User: How does this 70-residue minibinder sit on its target, a DUF2922 domain-containing protein from Bacillota?

Target: MDVVRTLELRFANEAGRTVTIRVAEPRENLTAAEIEAAMNAIVDADVFISAGGDLVEPVGARLVAREVTEYEFGA

Starting design: SIYKILKNNPEVLLAFFPLAPYRVTLYNKKGKKFLEFEETKDGVKIYVEDKEFELKEVKDGKYKILVEED

The two are predicted to dock like this:
């Protein structure tokens, strides 16, 4: 059983709505400061756009660890 | 192309590398990979999914990578 780890980066856009960029297999032991610094750099690079405009600022991040169990039918 | 945007804006690549060593894979909210790049001894390789990315023109000749709202 594999655990899939995903770092979800949540940004606010110009309309005040949120956009999430998901990074697979993030580094172990990331600190909040490191994550926020990366998110600010992403905003400053200004390469993403959404229906509500540019990304303006980070609003949060979370590490999601997911266990996947597959059930097979009919075989 | 998204490749040209990333080549012309290397700071975005550098922002992601501290979050994931060697290889960065980005997913959209549907769980599909839309951008992947990795650091190699010869530089940075960029992989894109043709059908899963969109570019939006913001100004005359300036394009950005379209991302979905939550």
């Amino acid at each position: 059983m594999d655990v899939v780890r995903t770092l979800e980066l949540r940004f606010a856009n110009e309309a005040g709505r949120t956009v999430t960029i998901r990074v697979a297999e993030p580094r172990e032991n990331l600190t909040a400061a490191e994550i926020e610094a990366a998110m600010n750099a992403i905003v400053d690079a200004d390469v993403f756009i959404s229906a509500g405009g540019d990304l303006v600022e980070p609003v949060g991040a979370r590490l999601v660890a997911r266990e996947v169990t597959e059930y097979e039918f009919g075989a | 192309s998204i490749y040209k945007i990333l080549k012309n804006n290397p700071e975005v690549l550098l922002a992601f590398f501290p979050l994931a060593p060697y290889r960065v894979t980005l997913y959209n909210k549907k769980g599909k990979k839309f951008l992947e790049f990795e650091e190699t001894k010869d530089g940075v390789k960029i992989y894109v999914e043709d059908k899963e990315f969109e570019l939006k023109e913001v100004k005359d000749g300036k394009y950005k990578i379209l991302v979905e709202e939550d």

Advisor: The binder's second helix lays F16 and L19 against hydrophobic target residues, including I42 and I35. Binder T25 and Y27 pair backbones with target A24 and R22, while binder residues 64 to 67 follow the target loop around F48. All structures and outcomes here are computed predictions, untested by experiment. Each design builds on the best so far, the template.

User: Would ordering A to R at position 15 give me a better binder?

Advisor: No, a worse one is predicted. In the second helix, alanine rests on target A41. Arginine also reaches I42, but binder I5 and N9 lose target V47, and binder E11 loses target A45. The extra bulk may displace this region.

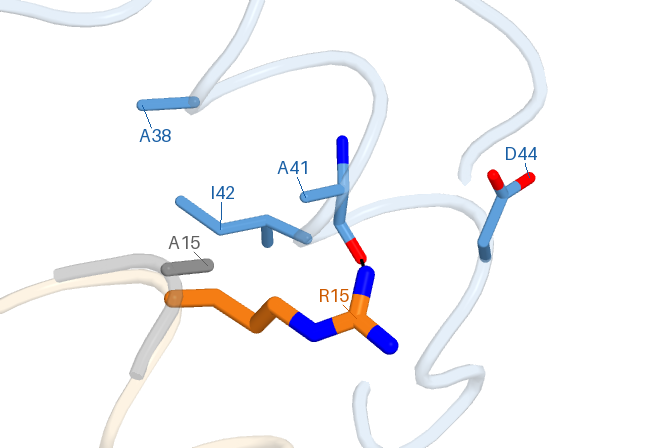
A to R at position 15, old side chain gray and new orange, with target A38, A41, I42 and D44 in blue. Dashes in these pictures mark polar contacts in a single prediction; some don't hold up in repeat predictions, and the text doesn't count them.

User: What does N to A at position 28 do to binding?

Advisor: Nothing notable; predicted binding holds steady, and the template stays. This loop asparagine only grazes target R22, and alanine brushes T20 and R22, so there seems little to lose.

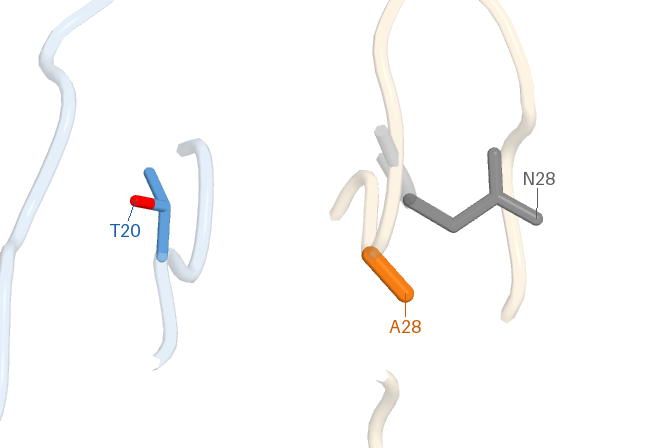
N to A at position 28, beside target T20.

User: Would one anticipate weaker binding with A to F at position 15?

Advisor: Yes, weaker binding is predicted. Phenylalanine keeps target A41 and adds A45, but binder I5 and E11 lose their contacts, as with arginine. Two chemically different large residues both fare worse, suggesting limited room.

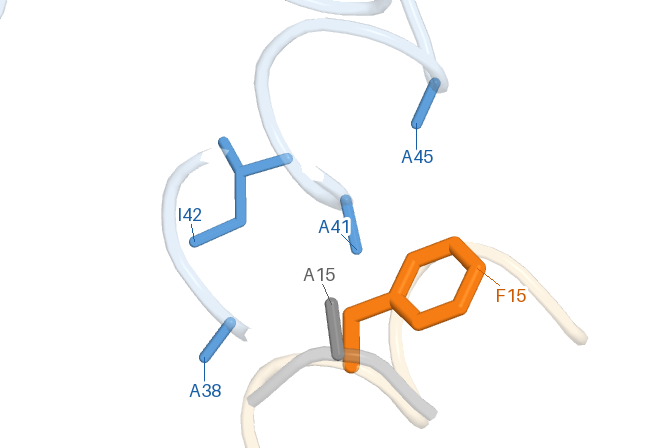
A to F at position 15, near target A38, A41, I42 and A45.

User: Would you keep E to W at position 69 or drop it?

Advisor: Either way; modelled binding doesn't shift, so glutamate stays. In the binder's tail, it forms a salt bridge with target R17 and hydrogen bonds with N13 and the G52 backbone. Tryptophan trades these for contact with target V19, where hydrophobic burial may compensate.

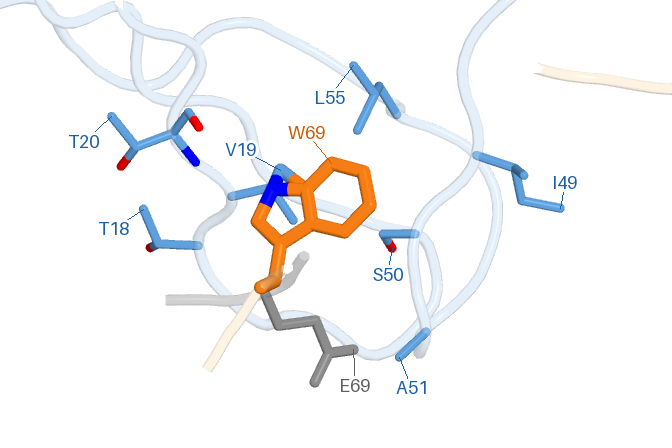
E to W at position 69, near target T18, V19 and A51.

User: Would ordering L to M at position 26 improve my binder?

Advisor: No, an equivalent binder is predicted, and leucine remains. From the first strand it meets target I21 and V23. The more flexible, still hydrophobic methionine retains only I21.

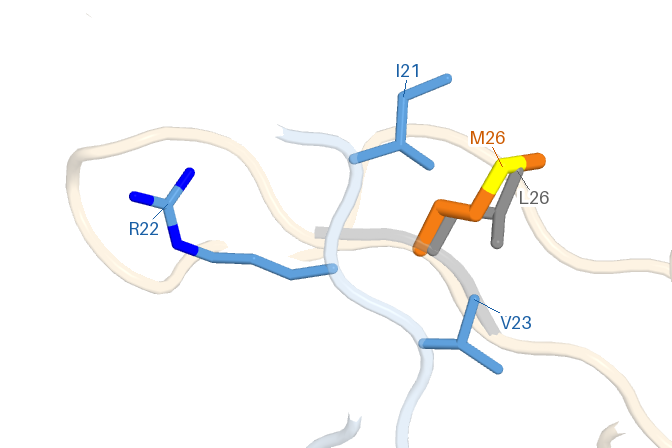
L to M at position 26, with target I21, R22 and V23.

User: What do E to D at position 11 and F to G at position 34 do together?

Advisor: Predicted binding holds steady, and neither is carried forward. Glutamate in the second helix leans on target A45, which the shorter aspartate scarcely reaches. Position 34, in the second strand, has no lasting target contact with either residue.

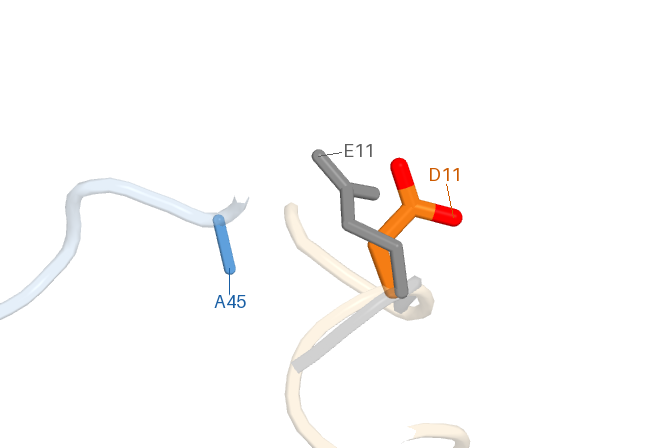
E to D at position 11, beside target A45.

User: Should I anticipate weaker binding from Y to K at position 27?

Advisor: No, better binding is predicted, and this becomes the template. Lysine preserves the first strand's backbone hydrogen bond with target R22 and its contact with A24. It also lies against target T6 and hydrogen bonds to it, so a flexible chain with a polar tip probably suits this spot.

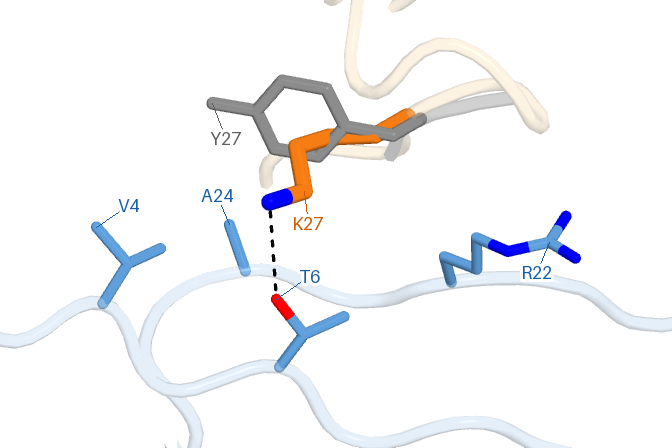
Y to K at position 27, with target V4, T6, R22 and A24.

User: Would you keep N to H at position 9?

Advisor: Either way; computed binding doesn't move, so the template keeps asparagine. Both side chains sit against target V47 from a binder loop, and the ring finds no new partner.

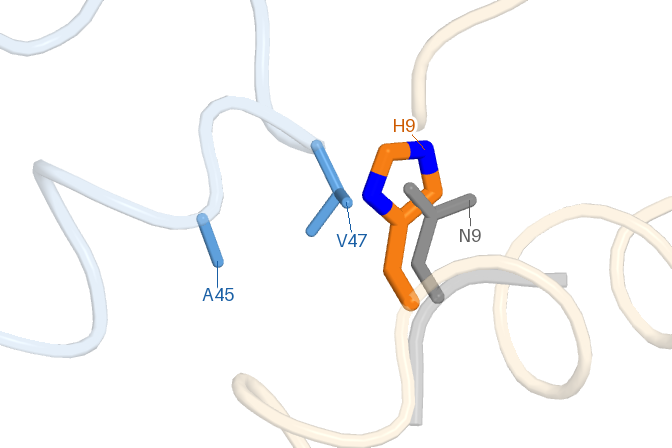
N to H at position 9, near target A45 and V47.

User: Would ordering I to T at position 5 get me a better binder?

Advisor: No, a comparable one is expected, and isoleucine stays. It contacts target V47 from the first helix, whereas the smaller, polar threonine only skims it. That contact alone appears dispensable.

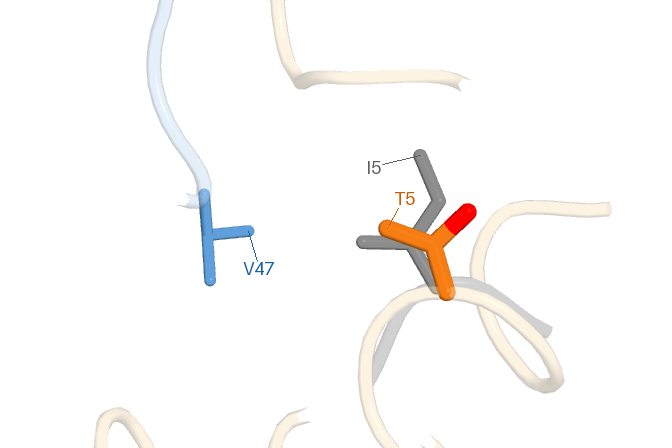
I to T at position 5, beside target V47.

User: What does V to Y at position 67 do?

Advisor: It strengthens predicted binding and joins K27 in the template. Valine, just past the binder's last strand, touches target V19 and F48 and shares a backbone hydrogen bond with I49. Tyrosine keeps all this and extends to target T20 and I21, plausibly filling a largely hydrophobic patch better.

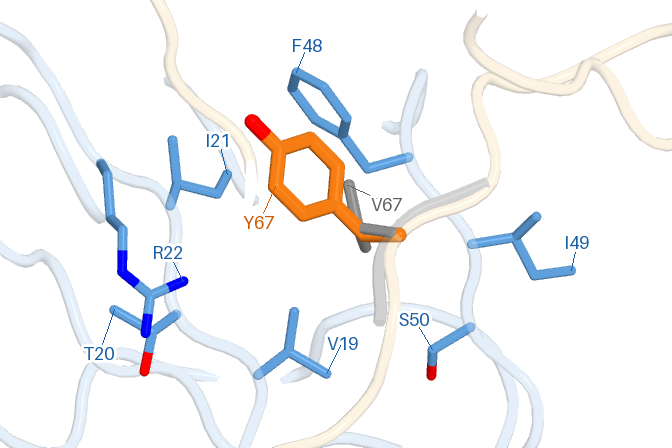
V to Y at position 67, among target V19, T20, I21 and F48.

User: Would one expect K to Q at position 64 to bind less well than the template?

Advisor: Yes, far weaker binding is predicted. From the last strand, lysine runs along target residues 46 to 49 and forms salt bridges with D46 and D54. Losing the positive charge is a likely cause, but the glutamine design cannot be placed reliably on the target, so its contacts are unknown.

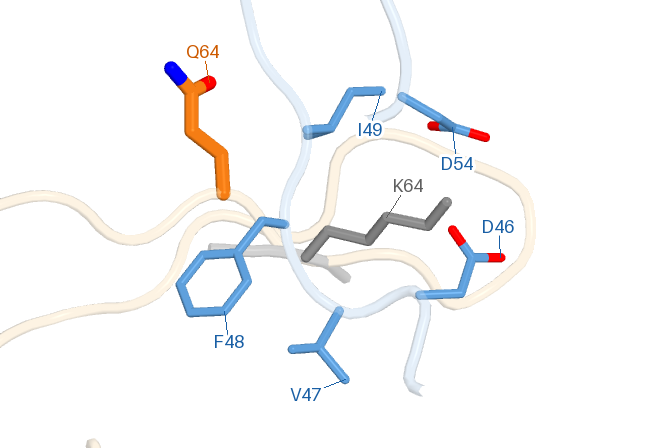
K to Q at position 64, with target D46, V47, F48, I49 and D54.

User: Would you keep N to H at position 9 combined with Y to L at position 67?

Advisor: Keep the pair as the new template; predicted binding improves. Histidine still meets target V47. Leucine gives up target T20 but holds the hydrophobic V19, I21 and F48, while binder K29 gains contact with target R22. Histidine alone is neutral in an earlier template, which points toward leucine without isolating it.

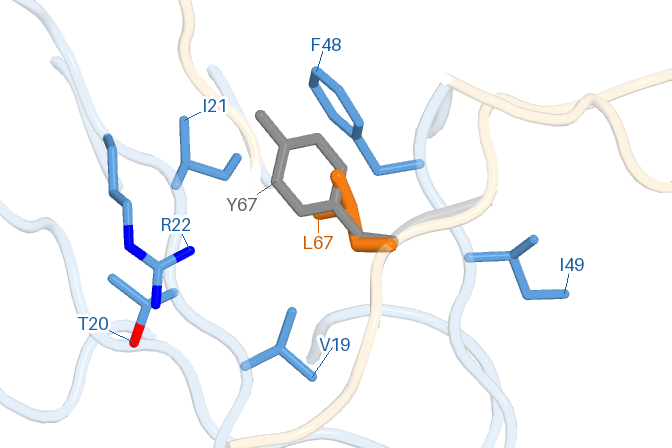
Y to L at position 67, among target V19, I21 and F48.

User: Would ordering E to F at position 69 improve on that?

Advisor: No, a worse binder is predicted. Phenylalanine lies against target R17, V19, A51 and G52 but cannot make glutamate's salt bridge or hydrogen bonds. Tryptophan loses those too, without penalty in an earlier template, so the contacts don't fully explain the difference.

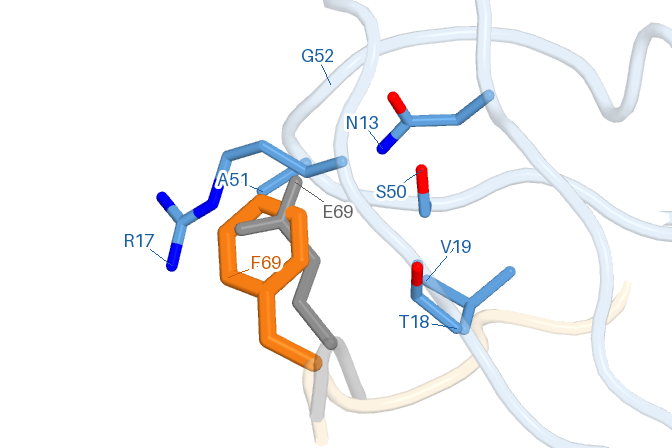
E to F at position 69, near target N13, R17, V19, A51 and G52.

User: What do K to A at position 29 and L to K at position 66 do to binding?

Advisor: Together they weaken it in the prediction. At loop position 29, packing against target R22 gives way to a backbone hydrogen bond, and binder K27 loses its hold on target T6 and A24. In the last strand, L66 covers target I49 and S50, while lysine hardly reaches I49. This design cannot apportion the loss.

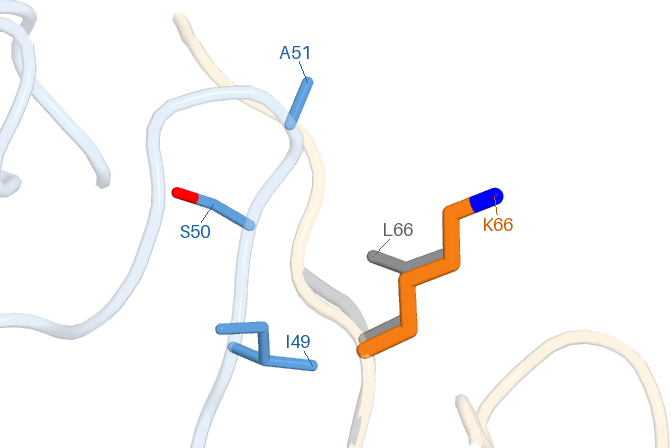
L to K at position 66, with target I49, S50 and A51.

User: Would one anticipate weaker binding from P to G at position 21 plus K to E at position 56?

Advisor: Yes, the pair is expected to bind less well. The loop proline rests against target R27, which glycine only brushes. In the fourth strand, either residue at 56 touches target I49. A looser backbone or the reversed charge could be responsible.

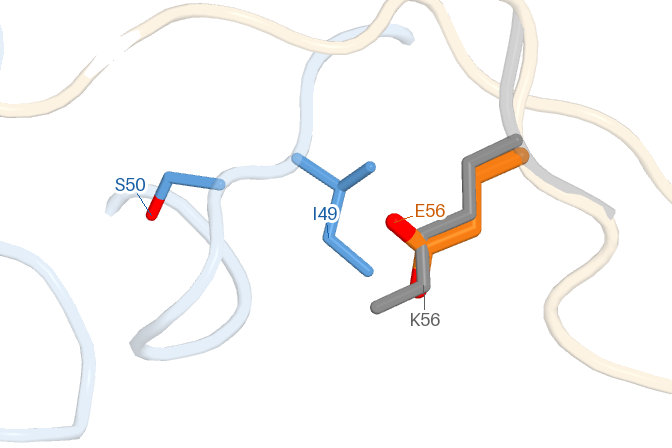
K to E at position 56, beside target I49 and S50.

User: Would you keep K to A at position 29 on its own?

Advisor: Drop it; predicted binding suffers. Lysine lies against target R22, whereas alanine merely grazes T20 and R22. Binder K27 again loses target T6 and A24, suggesting that K29 helps position it. This mutation could account for the earlier paired loss, leaving lysine's effect at 66 unresolved.

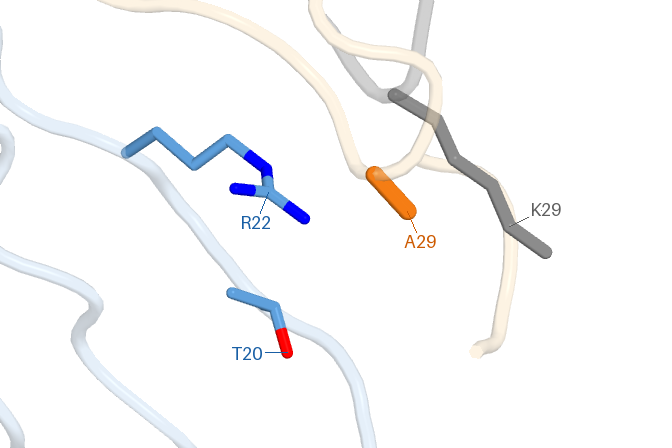
K to A at position 29, near target T20 and R22.

User: Which design is best overall, and what does this target want?

Advisor: The best carries N to H at position 9, Y to K at position 27 and V to L at position 67. It is predicted to bind far better than the start, with a confidently modelled interface.

Final design: SIYKILKNHPEVLLAFFPLAPYRVTLKNKKGKKFLEFEETKDGVKIYVEDKEFELKEVKDGKYKILLEED

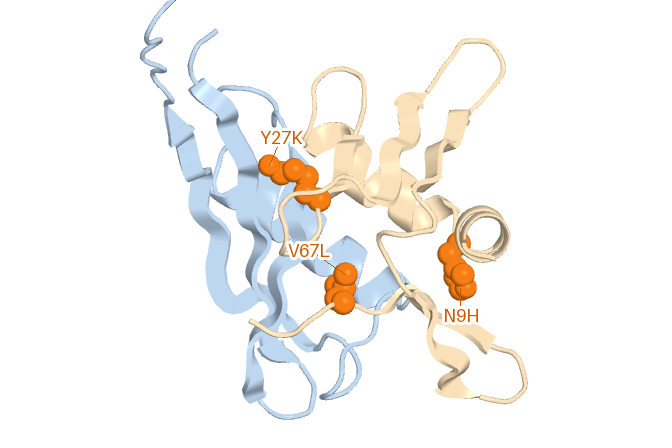
The final complex, target pale blue and binder pale orange, with the changed side chains H9, K27 and L67 as orange spheres.

The predictions favor a positive charge at binder position 64, facing target D46 and D54, and a hydrophobic side chain larger than valine at 67, reaching target V19, I21 and F48. They also favor lysines at 27 and 29, against target T6 and R22, and a small residue at 15. Binder F16, L19 and the backbone pairing through I65 support the modelled interface, though no mutation probes them.

They argue against bulk at 15, glutamine at 64, alanine at 29, phenylalanine for glutamate at 69, and glycine at 21 combined with glutamate at 56. Binder positions 5, 9, 11, 26, 28 and 34 appear tolerant of the substitutions tried.